A lone tryptophan sits on a strand near the start of our target's chain. With a short loop and a stretch of helix, that strand made up the site we will look at. The target was a DUF4160 domain-containing protein from Acidobacteriota, possibly just one domain of it, and the binder was a nanobody. Every structure and binding outcome here came from computer prediction, not from measurement.

Target sequence: MPTIWRSGGFRFVIWPDDHTPPHIHVVRGDRVVAVVNLAVDGHPISIRVNYGMKRQEMAFALAVVGENNDLFTREWVKIHGKW

Starting nanobody: QVQLVESGGGLVQAGGSLRLSCAASGRIDDDYVIGWFRQAPGKEREIVGAIFWGSDLTYYADSVRGRVTISRDYAQNTVYLQMNSLKPEDTAVYYCAADRPGISVNFLRADAYDYWGQGTQVTVSS

Computed backbone of the complex, before any changes:
């Protein structure tokens, strides 16, 4: 599983066999703890699914994705060819 | 109401270390974020790092990752910024700031913060 970024004890991962719209799996240890939609086509970054992140952890993850949205979008396109 | 006072700034040679303090007066709830920002002459205020008051969750900007550590003293109502391996490009006025973020609040942006200290000058000579 390609880890694109690490911060705050979280890994930010793009699955190679996944579908659009572009998103990031936020992973802690062995578990996906959230799925975050990337900002594309004027839509802002948003939580798609939360599997138990606390409010402050969600704020942290959203901020990291926001700061790295361009990188994560480029990595998504490298893996999936489009968004 | 939260009042913040930075201290610990000064002149230091490149490669040196400095510890900044941000003393808060007033109540800090566990959901506050304390951010450290810096502003070099002619540049916009940029984040250095942040700590979530109620947890150990810390964020560090890429430009300082591996060289700084943020910690808190809950009893003294104080946040510290330990800076090591200082470089001339770290020269700036350093500010601490406090915000109570919601899920949509971007704690990396200066305009998200309601309370600010006066700033402390850090100058790194080559």
């Amino acid at each position: 599983m390609p880890t694109i970024w690490r911060s705050g004890g979280f890994r930010f991962v793009i699955w190679p066999d996944d579908h659009t719209p572009p998103h990031i799996h936020v992973v802690r240890g062995d578990r996906v703890v959230a799925v975050v939609n990337l900002a594309v086509d004027g839509h802002p970054i948003s939580i798609r699914v939360n599997y138990g992140m606390k409010r402050q952890e969600m704020a942290f993850a959203l901020a990291v994705v926001g700061e790295n949205n361009d990188l994560f979008t480029r990595e998504w396109v490298k893996i999936h060819g489009k968004w | 109401q939260v009042q913040l006072v930075e201290s610990g700034g000064g002149l230091v040679q490149a490669g040196g270390s400095l510890r900044l303090s941000c003393a808060a007066s007033g109540r800090i709830d566990d959901d506050y974020v304390i951010g450290w920002f810096r502003q070099a002459p002619g540049k916009e205020r940029e984040i250095v790092g942040a700590i979530f008051w109620g947890s150990d969750l810390t964020y560090y900007a890429d430009s300082v990752r591996g060289r700084v550590t943020i910690s808190r003293d809950y009893a003294q109502n104080t946040v510290y910024l330990q800076m090591n391996s200082l470089k001339p490009e770290d020269t700036a006025v350093y500010y601490c700031a406090a915000d109570r973020p919601g899920i949509s609040v971007n704690f990396l942006r200066a305009d998200a913060y309601d309370y600010w200290g006066q700033g402390t000058q850090v100058t790194v000579s080559s």

Numbering runs sequentially along each chain, without an antibody scheme. Each mutant was built from the best design so far, which we will call the parent, and compared with it. The starting nanobody had no reliable pose on the target.

## Mutant 1: F107R

F107R, in the binder's CDR3, was predicted to improve binding. A pose now emerged, although the arginine itself only grazed target A59, too little to explain the gain. Trading a greasy ring for a charged side chain may have helped the loop settle. This mutant became the parent.

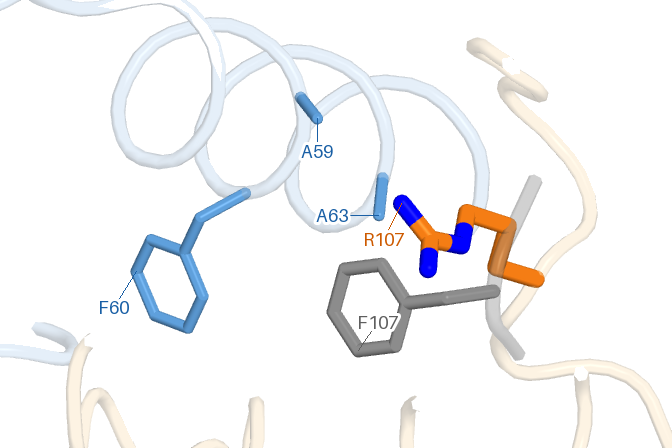
F107R near target A59, F60 and A63, with the old side chain in gray, the new one in orange and target residues in blue. Only one of the repeated predictions is pictured each time, with dashes for its possible hydrogen bonds; the description keeps to bonds found in a majority of the models.

## Mutant 2: P101Y

P101Y, also in CDR3, was predicted to impair binding. The proline had made no lasting contact, whereas the tyrosine lay against Q56 and A59 on the target helix. That extra packing does not account for the loss, and the parent kept its proline.

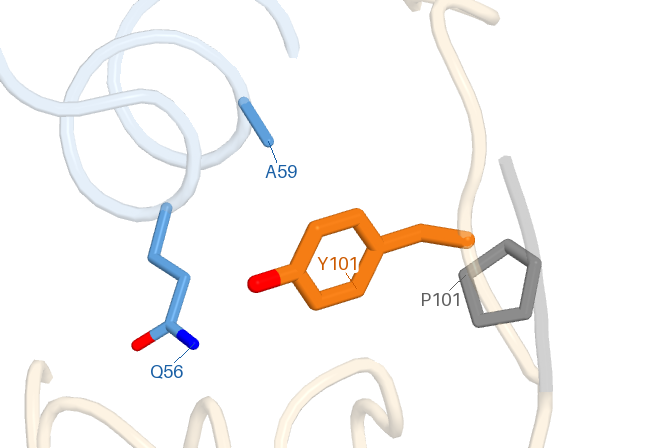
P101Y beside target Q56 and A59.

## Mutant 3: G54R

In CDR2, G54R was predicted to impair binding severely. The glycine had only brushed target Q56, and with arginine there was no convincing pose. Perhaps there was no room for a long side chain, or the loop needed a backbone shape that glycine adopts easily. The replacement was dropped.

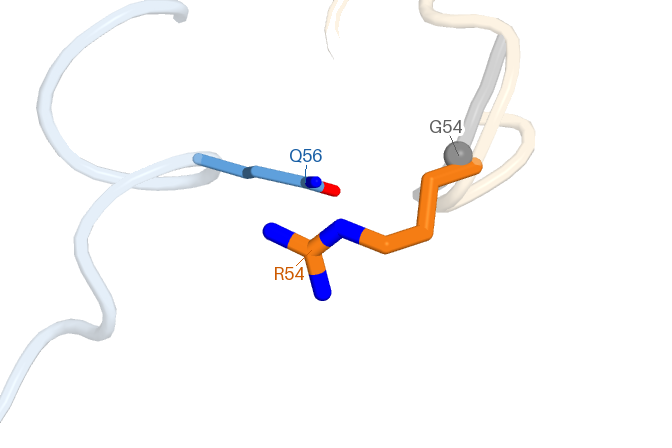
G54R near target Q56, with the mutant laid onto the earlier pose.

## Mutant 4: F52R/T58Y/S104L

The combination F52R/T58Y/S104L was predicted to impair binding greatly. In the parent's CDR2, F52 had rested on target A59 and F60, and T58 had formed backbone hydrogen bonds with target S7 and G8. In CDR3, S104 had just reached target A63. The mutant lacked a dependable pose and was discarded, with no way to single out one replacement.

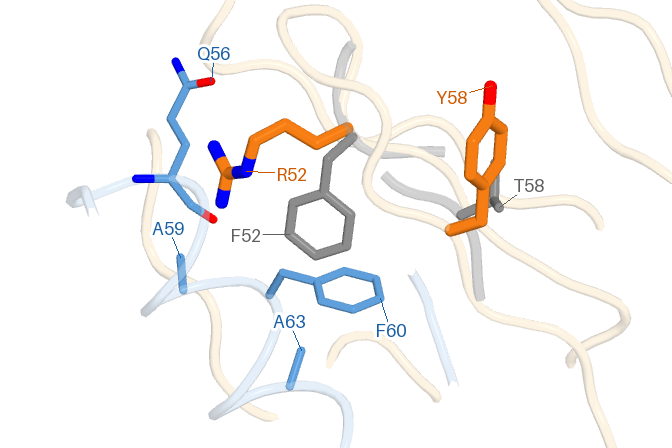
F52R and T58Y laid onto the earlier pose, with target Q56, A59, F60 and A63.

## Mutant 5: S55D

For S55D, in CDR2, the prediction was sharply impaired binding. The serine had nestled against target Q56 and made a backbone hydrogen bond with it. With aspartate, the pose became uncertain. A negative charge close to target E57 is one plausible cause, and the serine stayed.

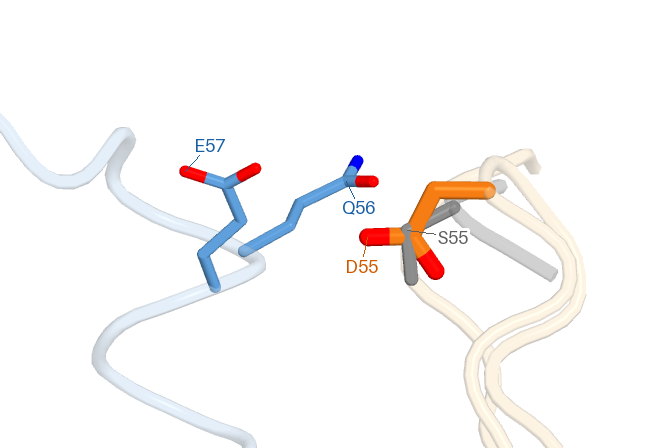
S55D laid onto the earlier pose, beside target Q56 and E57.

## Mutant 6: G102E/I103V/D111S

Together, the CDR3 replacements G102E/I103V/D111S were predicted to improve binding. Positions 102 and 111 had no stable contact before or after, and valine skimmed target L62 just as isoleucine had.

The visible change was elsewhere: binder R109 gained a hydrogen bond to the backbone of target G66 and a salt bridge with target E67. The replacements may have repositioned the loop, though we cannot say which mattered. All three went into the new parent.

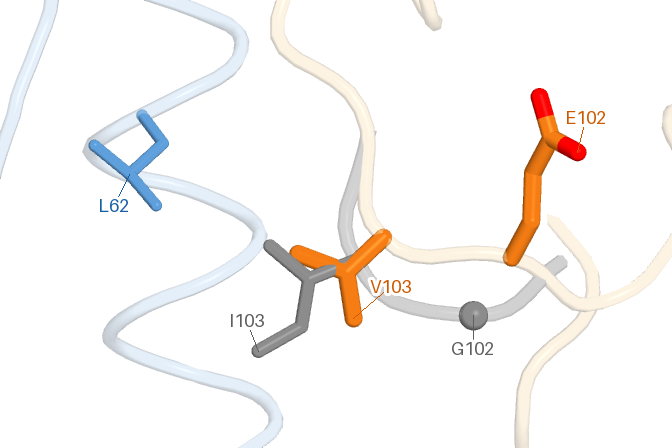
I103V and G102E, with target L62.

## Mutant 7: V103L

V103L was predicted to leave binding essentially unchanged. Where valine had hardly reached target L62, the longer leucine packed against both A59 and L62. More hydrophobic contact brought no clear benefit here, so valine remained.

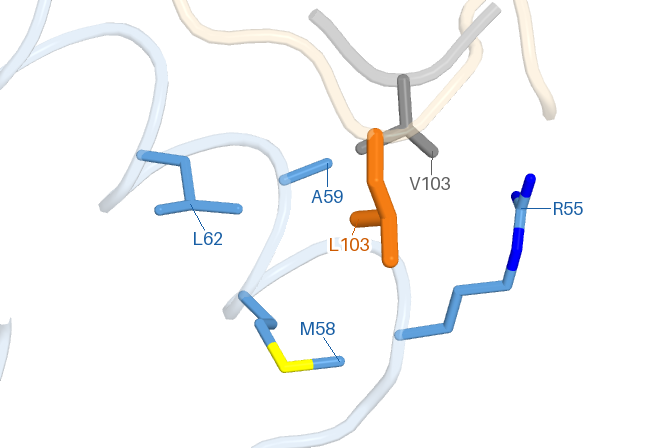
V103L with target R55, M58, A59 and L62.

## Mutant 8: L57Y

A large impairment of binding was predicted for L57Y, in CDR2. The leucine had fitted among target G8, F10, E57 and F60, where the loop meets the helix. Tyrosine gave no trustworthy pose, suggesting that a longer, rigid ring with a polar tip did not suit that space. The parent was kept.

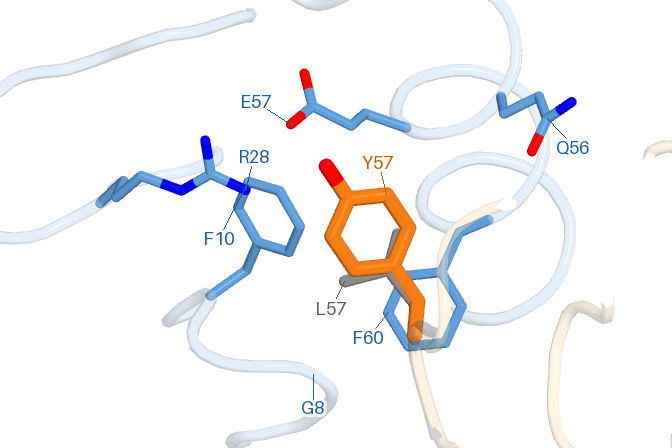
L57Y laid onto the earlier pose, among target G8, F10, R28, Q56, E57 and F60.

## Mutant 9: F52L

F52L was likewise predicted to impair binding heavily. The phenylalanine had covered target A59 and F60, and with leucine no clear pose remained. Since leucine is also hydrophobic, the ring's size and flat shape probably mattered. F52 was retained.

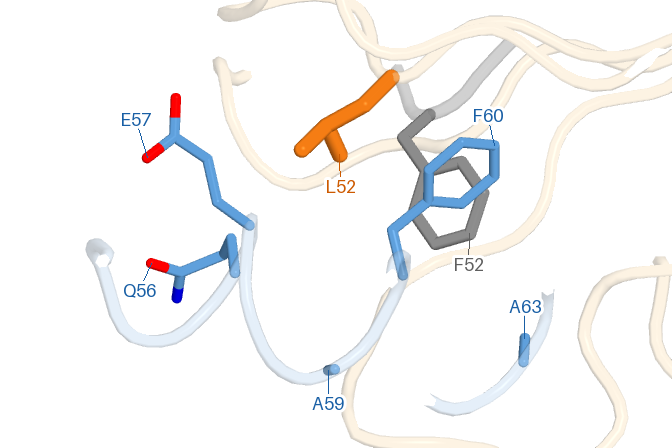
F52L with target Q56, E57, A59, F60 and A63.

## Mutant 10: G54K/L57Y/R109K

G54K/L57Y/R109K was predicted to impair binding badly. It altered the glycine beside target Q56, the leucine against target F10 and F60, and the arginine bonded to target G66 and E67. No reliable pose survived, and the mutant was set aside. L57Y had done as much alone, so we learn little about either lysine.

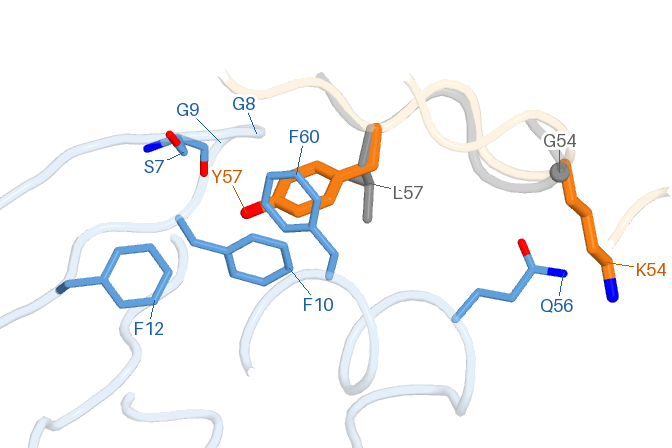
L57Y and G54K laid onto the earlier pose, with target S7, G8, G9, F10, F12, Q56 and F60.

## Mutant 11: D31W

In CDR1, D31W was predicted to impair binding drastically. The aspartate had formed a salt bridge with target R55, and with tryptophan the nanobody had no settled pose. The lost charge, the added bulk or a reshaped loop could each have contributed. The aspartate stayed.

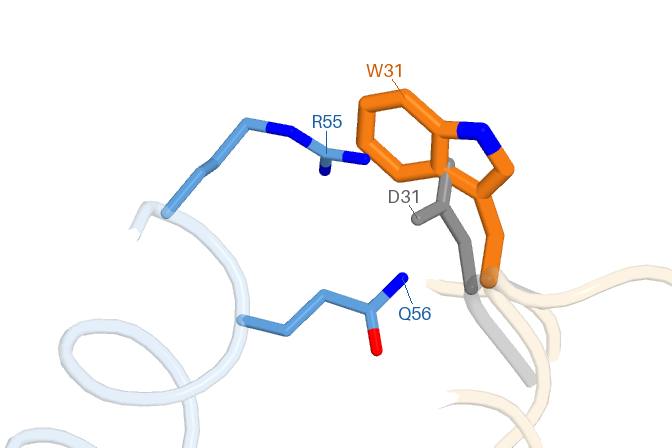
D31W laid onto the earlier pose, near target R55 and Q56.

## Mutant 12: S55D/V103I/L108F

With S55D/V103I/L108F, binding was predicted to be greatly impaired, though a pose persisted. Binder D55 traded serine's contacts with target Q56 for a salt bridge with target K54, but also sat near the like charge of target E57. In CDR3, I103 packed on target A59, and F108 added target F60 to the leucine's contacts with A63, V64 and E67.

Elsewhere, binder F52 gained packing on target Q56, but binder D30, D31 and R65 lost their bonds to target Q56, R55 and R6, respectively. Given its earlier result, S55D was the likeliest cause. The parent stood.

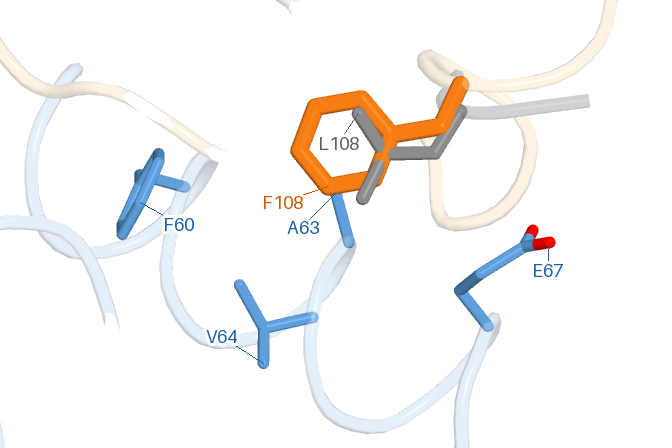
L108F with target F60, A63, V64 and E67.

## Mutant 13: D31L/S55K/S104G

D31L/S55K/S104G, spanning all three CDRs, was predicted to impair binding severely. The original residues had bridged to target R55, bonded to Q56 and brushed A63, respectively, and the mutant had no credible pose. A positive charge at binder position 55 offered no evident remedy, although its companions obscured its effect. Nothing was carried forward.

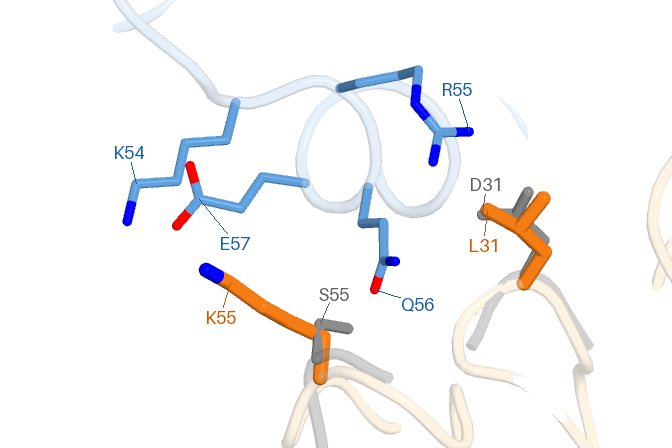
D31L and S55K laid onto the earlier pose, with target K54, R55, Q56 and E57.

## Mutant 14: F52R

On its own, F52R was predicted to impair binding profoundly. It put a flexible, charged side chain where the ring had lain on nonpolar target A59 and F60, and the pose dissolved. Alongside the leucine result, this pointed to a need for a broad aromatic face. The parent was unchanged.

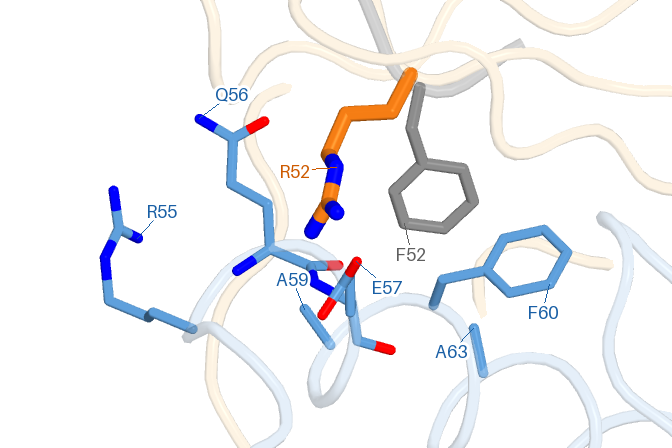
F52R laid onto the earlier pose, with target R55, Q56, E57, A59, F60 and A63.

## Mutant 15: D30S/Y59G/L108D

The prediction for D30S/Y59G/L108D was a steep impairment of binding. In CDR1, D30 had made a backbone hydrogen bond with target Q56. In CDR2, Y59 had packed on target W5, F60, V64 and E67 and hydrogen-bonded to N68, while binder L108 had covered target A63, V64 and E67.

No firm pose remained, and the mutant was dropped. Removing the ring and placing an acid near target E67 both looked costly, but neither was tested alone.

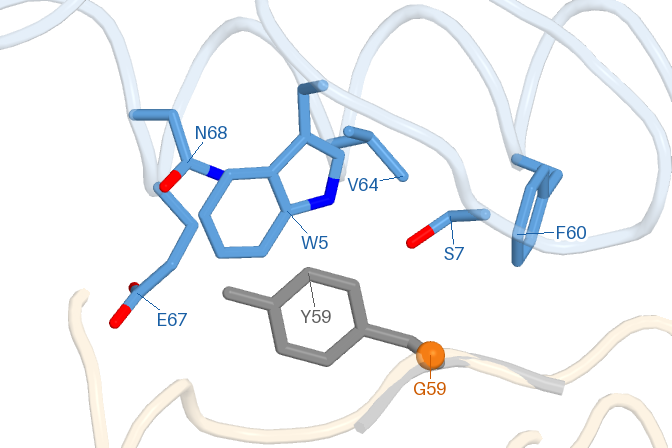
Y59G laid onto the earlier pose, with target W5, S7, F60, V64, E67 and N68.

## Mutant 16: P101Y

P101Y, now on the parent carrying G102E/I103V/D111S, was predicted to improve binding greatly. The proline had again lacked any lasting contact, but this time the tyrosine packed on target R55 as well as Q56 and A59. Binder F52 gained packing on target Q56, and V103 on target R55, while binder N106 hydrogen-bonded to the backbone of target A63.

These gains came despite losing binder D31's salt bridge to target R55, binder S55's backbone hydrogen bond to target Q56, and binder Y59's packing on target E67. The same replacement had been unfavorable in mutant 2, so the intervening CDR3 changes presumably let the ring sit differently. This became the parent.

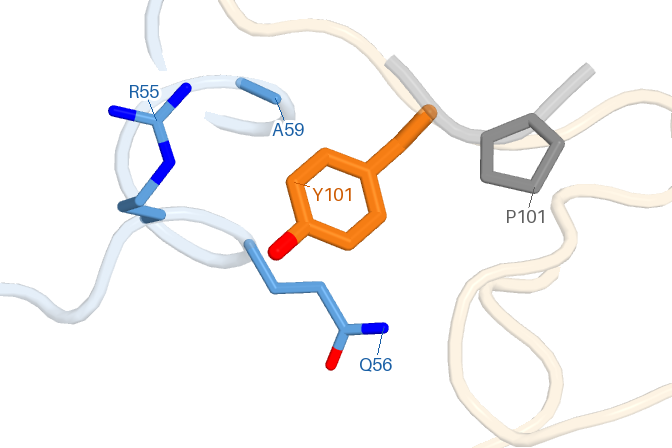
P101Y with target R55, Q56 and A59, the old binder laid onto the new pose.

## Mutant 17: T58F/V103A/R109T

T58F/V103A/R109T was predicted to impair binding. Binder F58 kept the backbone pairing with target G8 and added a backbone hydrogen bond with S7. Binder A103, however, lost valine's packing on target R55 and only grazed L62. Threonine at 109 gave up arginine's bonds to target G66 and E67, merely brushing the latter.

Target R55 regained its salt bridge with binder D31 and formed a hydrogen bond with Y101, apparently without compensating. Losing the arginine was a plausible but unisolated cause, and the parent was kept.

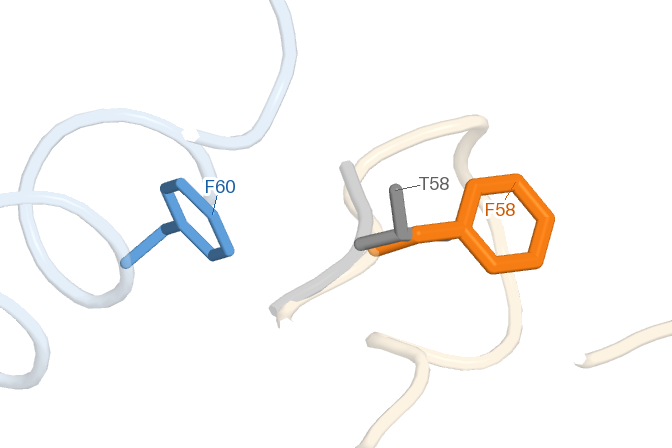
T58F with target F60.

## Mutant 18: V103I

V103I was predicted to make little difference to binding. Isoleucine kept valine's packing on target R55 and extended it to M58 and A59. As with leucine earlier, added contact did not translate into a gain, and valine stayed.

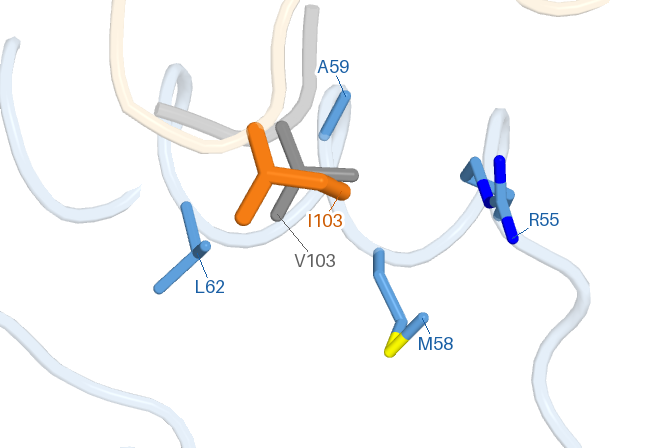
V103I with target R55, M58, A59 and L62.

## The design and the site

The best design overall was mutant 16, carrying P101Y/G102E/I103V/F107R/D111S, all in CDR3. It was predicted to bind far better than the start, with a moderately confident interface.

Final nanobody: QVQLVESGGGLVQAGGSLRLSCAASGRIDDDYVIGWFRQAPGKEREIVGAIFWGSDLTYYADSVRGRVTISRDYAQNTVYLQMNSLKPEDTAVYYCAADRYEVSVNRLRASAYDYWGQGTQVTVSS

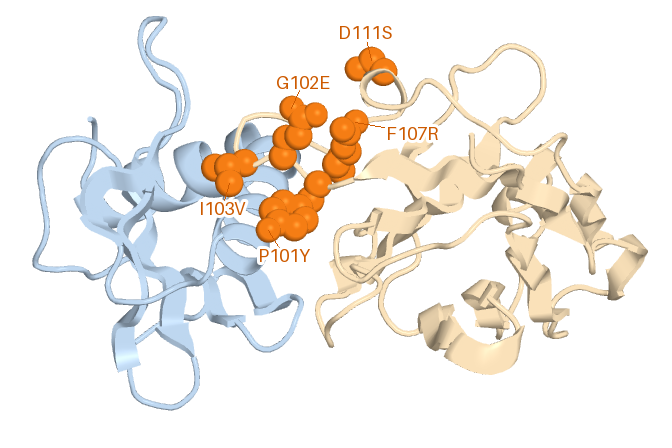
The final complex, with the target in pale blue, the binder in pale orange and side chains that differ from the start as orange spheres.

So what did this target want? The predictions favored a closely fitted CDR2, with phenylalanine at 52 over target Q56, A59 and F60, and leucine at 57 between the target's loop and helix. Binder T58 paired with target G8 through its backbone. Binder Y59 packed on target W5 and V64 and hydrogen-bonded to N68, while framework residues D62 and R65 also leaned on that tryptophan. From CDR1, D30 made a backbone hydrogen bond with target Q56.

In CDR3, they favored tyrosine at 101 against target R55, Q56 and A59, but only in the remodelled loop. Valine was enough at 103, where larger aliphatic side chains added nothing clear. Further along the helix, the favored design placed polar N106 and hydrophobic L108 against target A63 and E67, and positive R109 against G66 and E67, though none was tested singly.

The predictions argued against leucine or arginine at binder position 52, a long side chain at 54, an acid at 55, tyrosine at 57 and tryptophan at 31. They favored preserving the fit of CDR2 and tuning CDR3, judging each replacement in the context of its neighbors.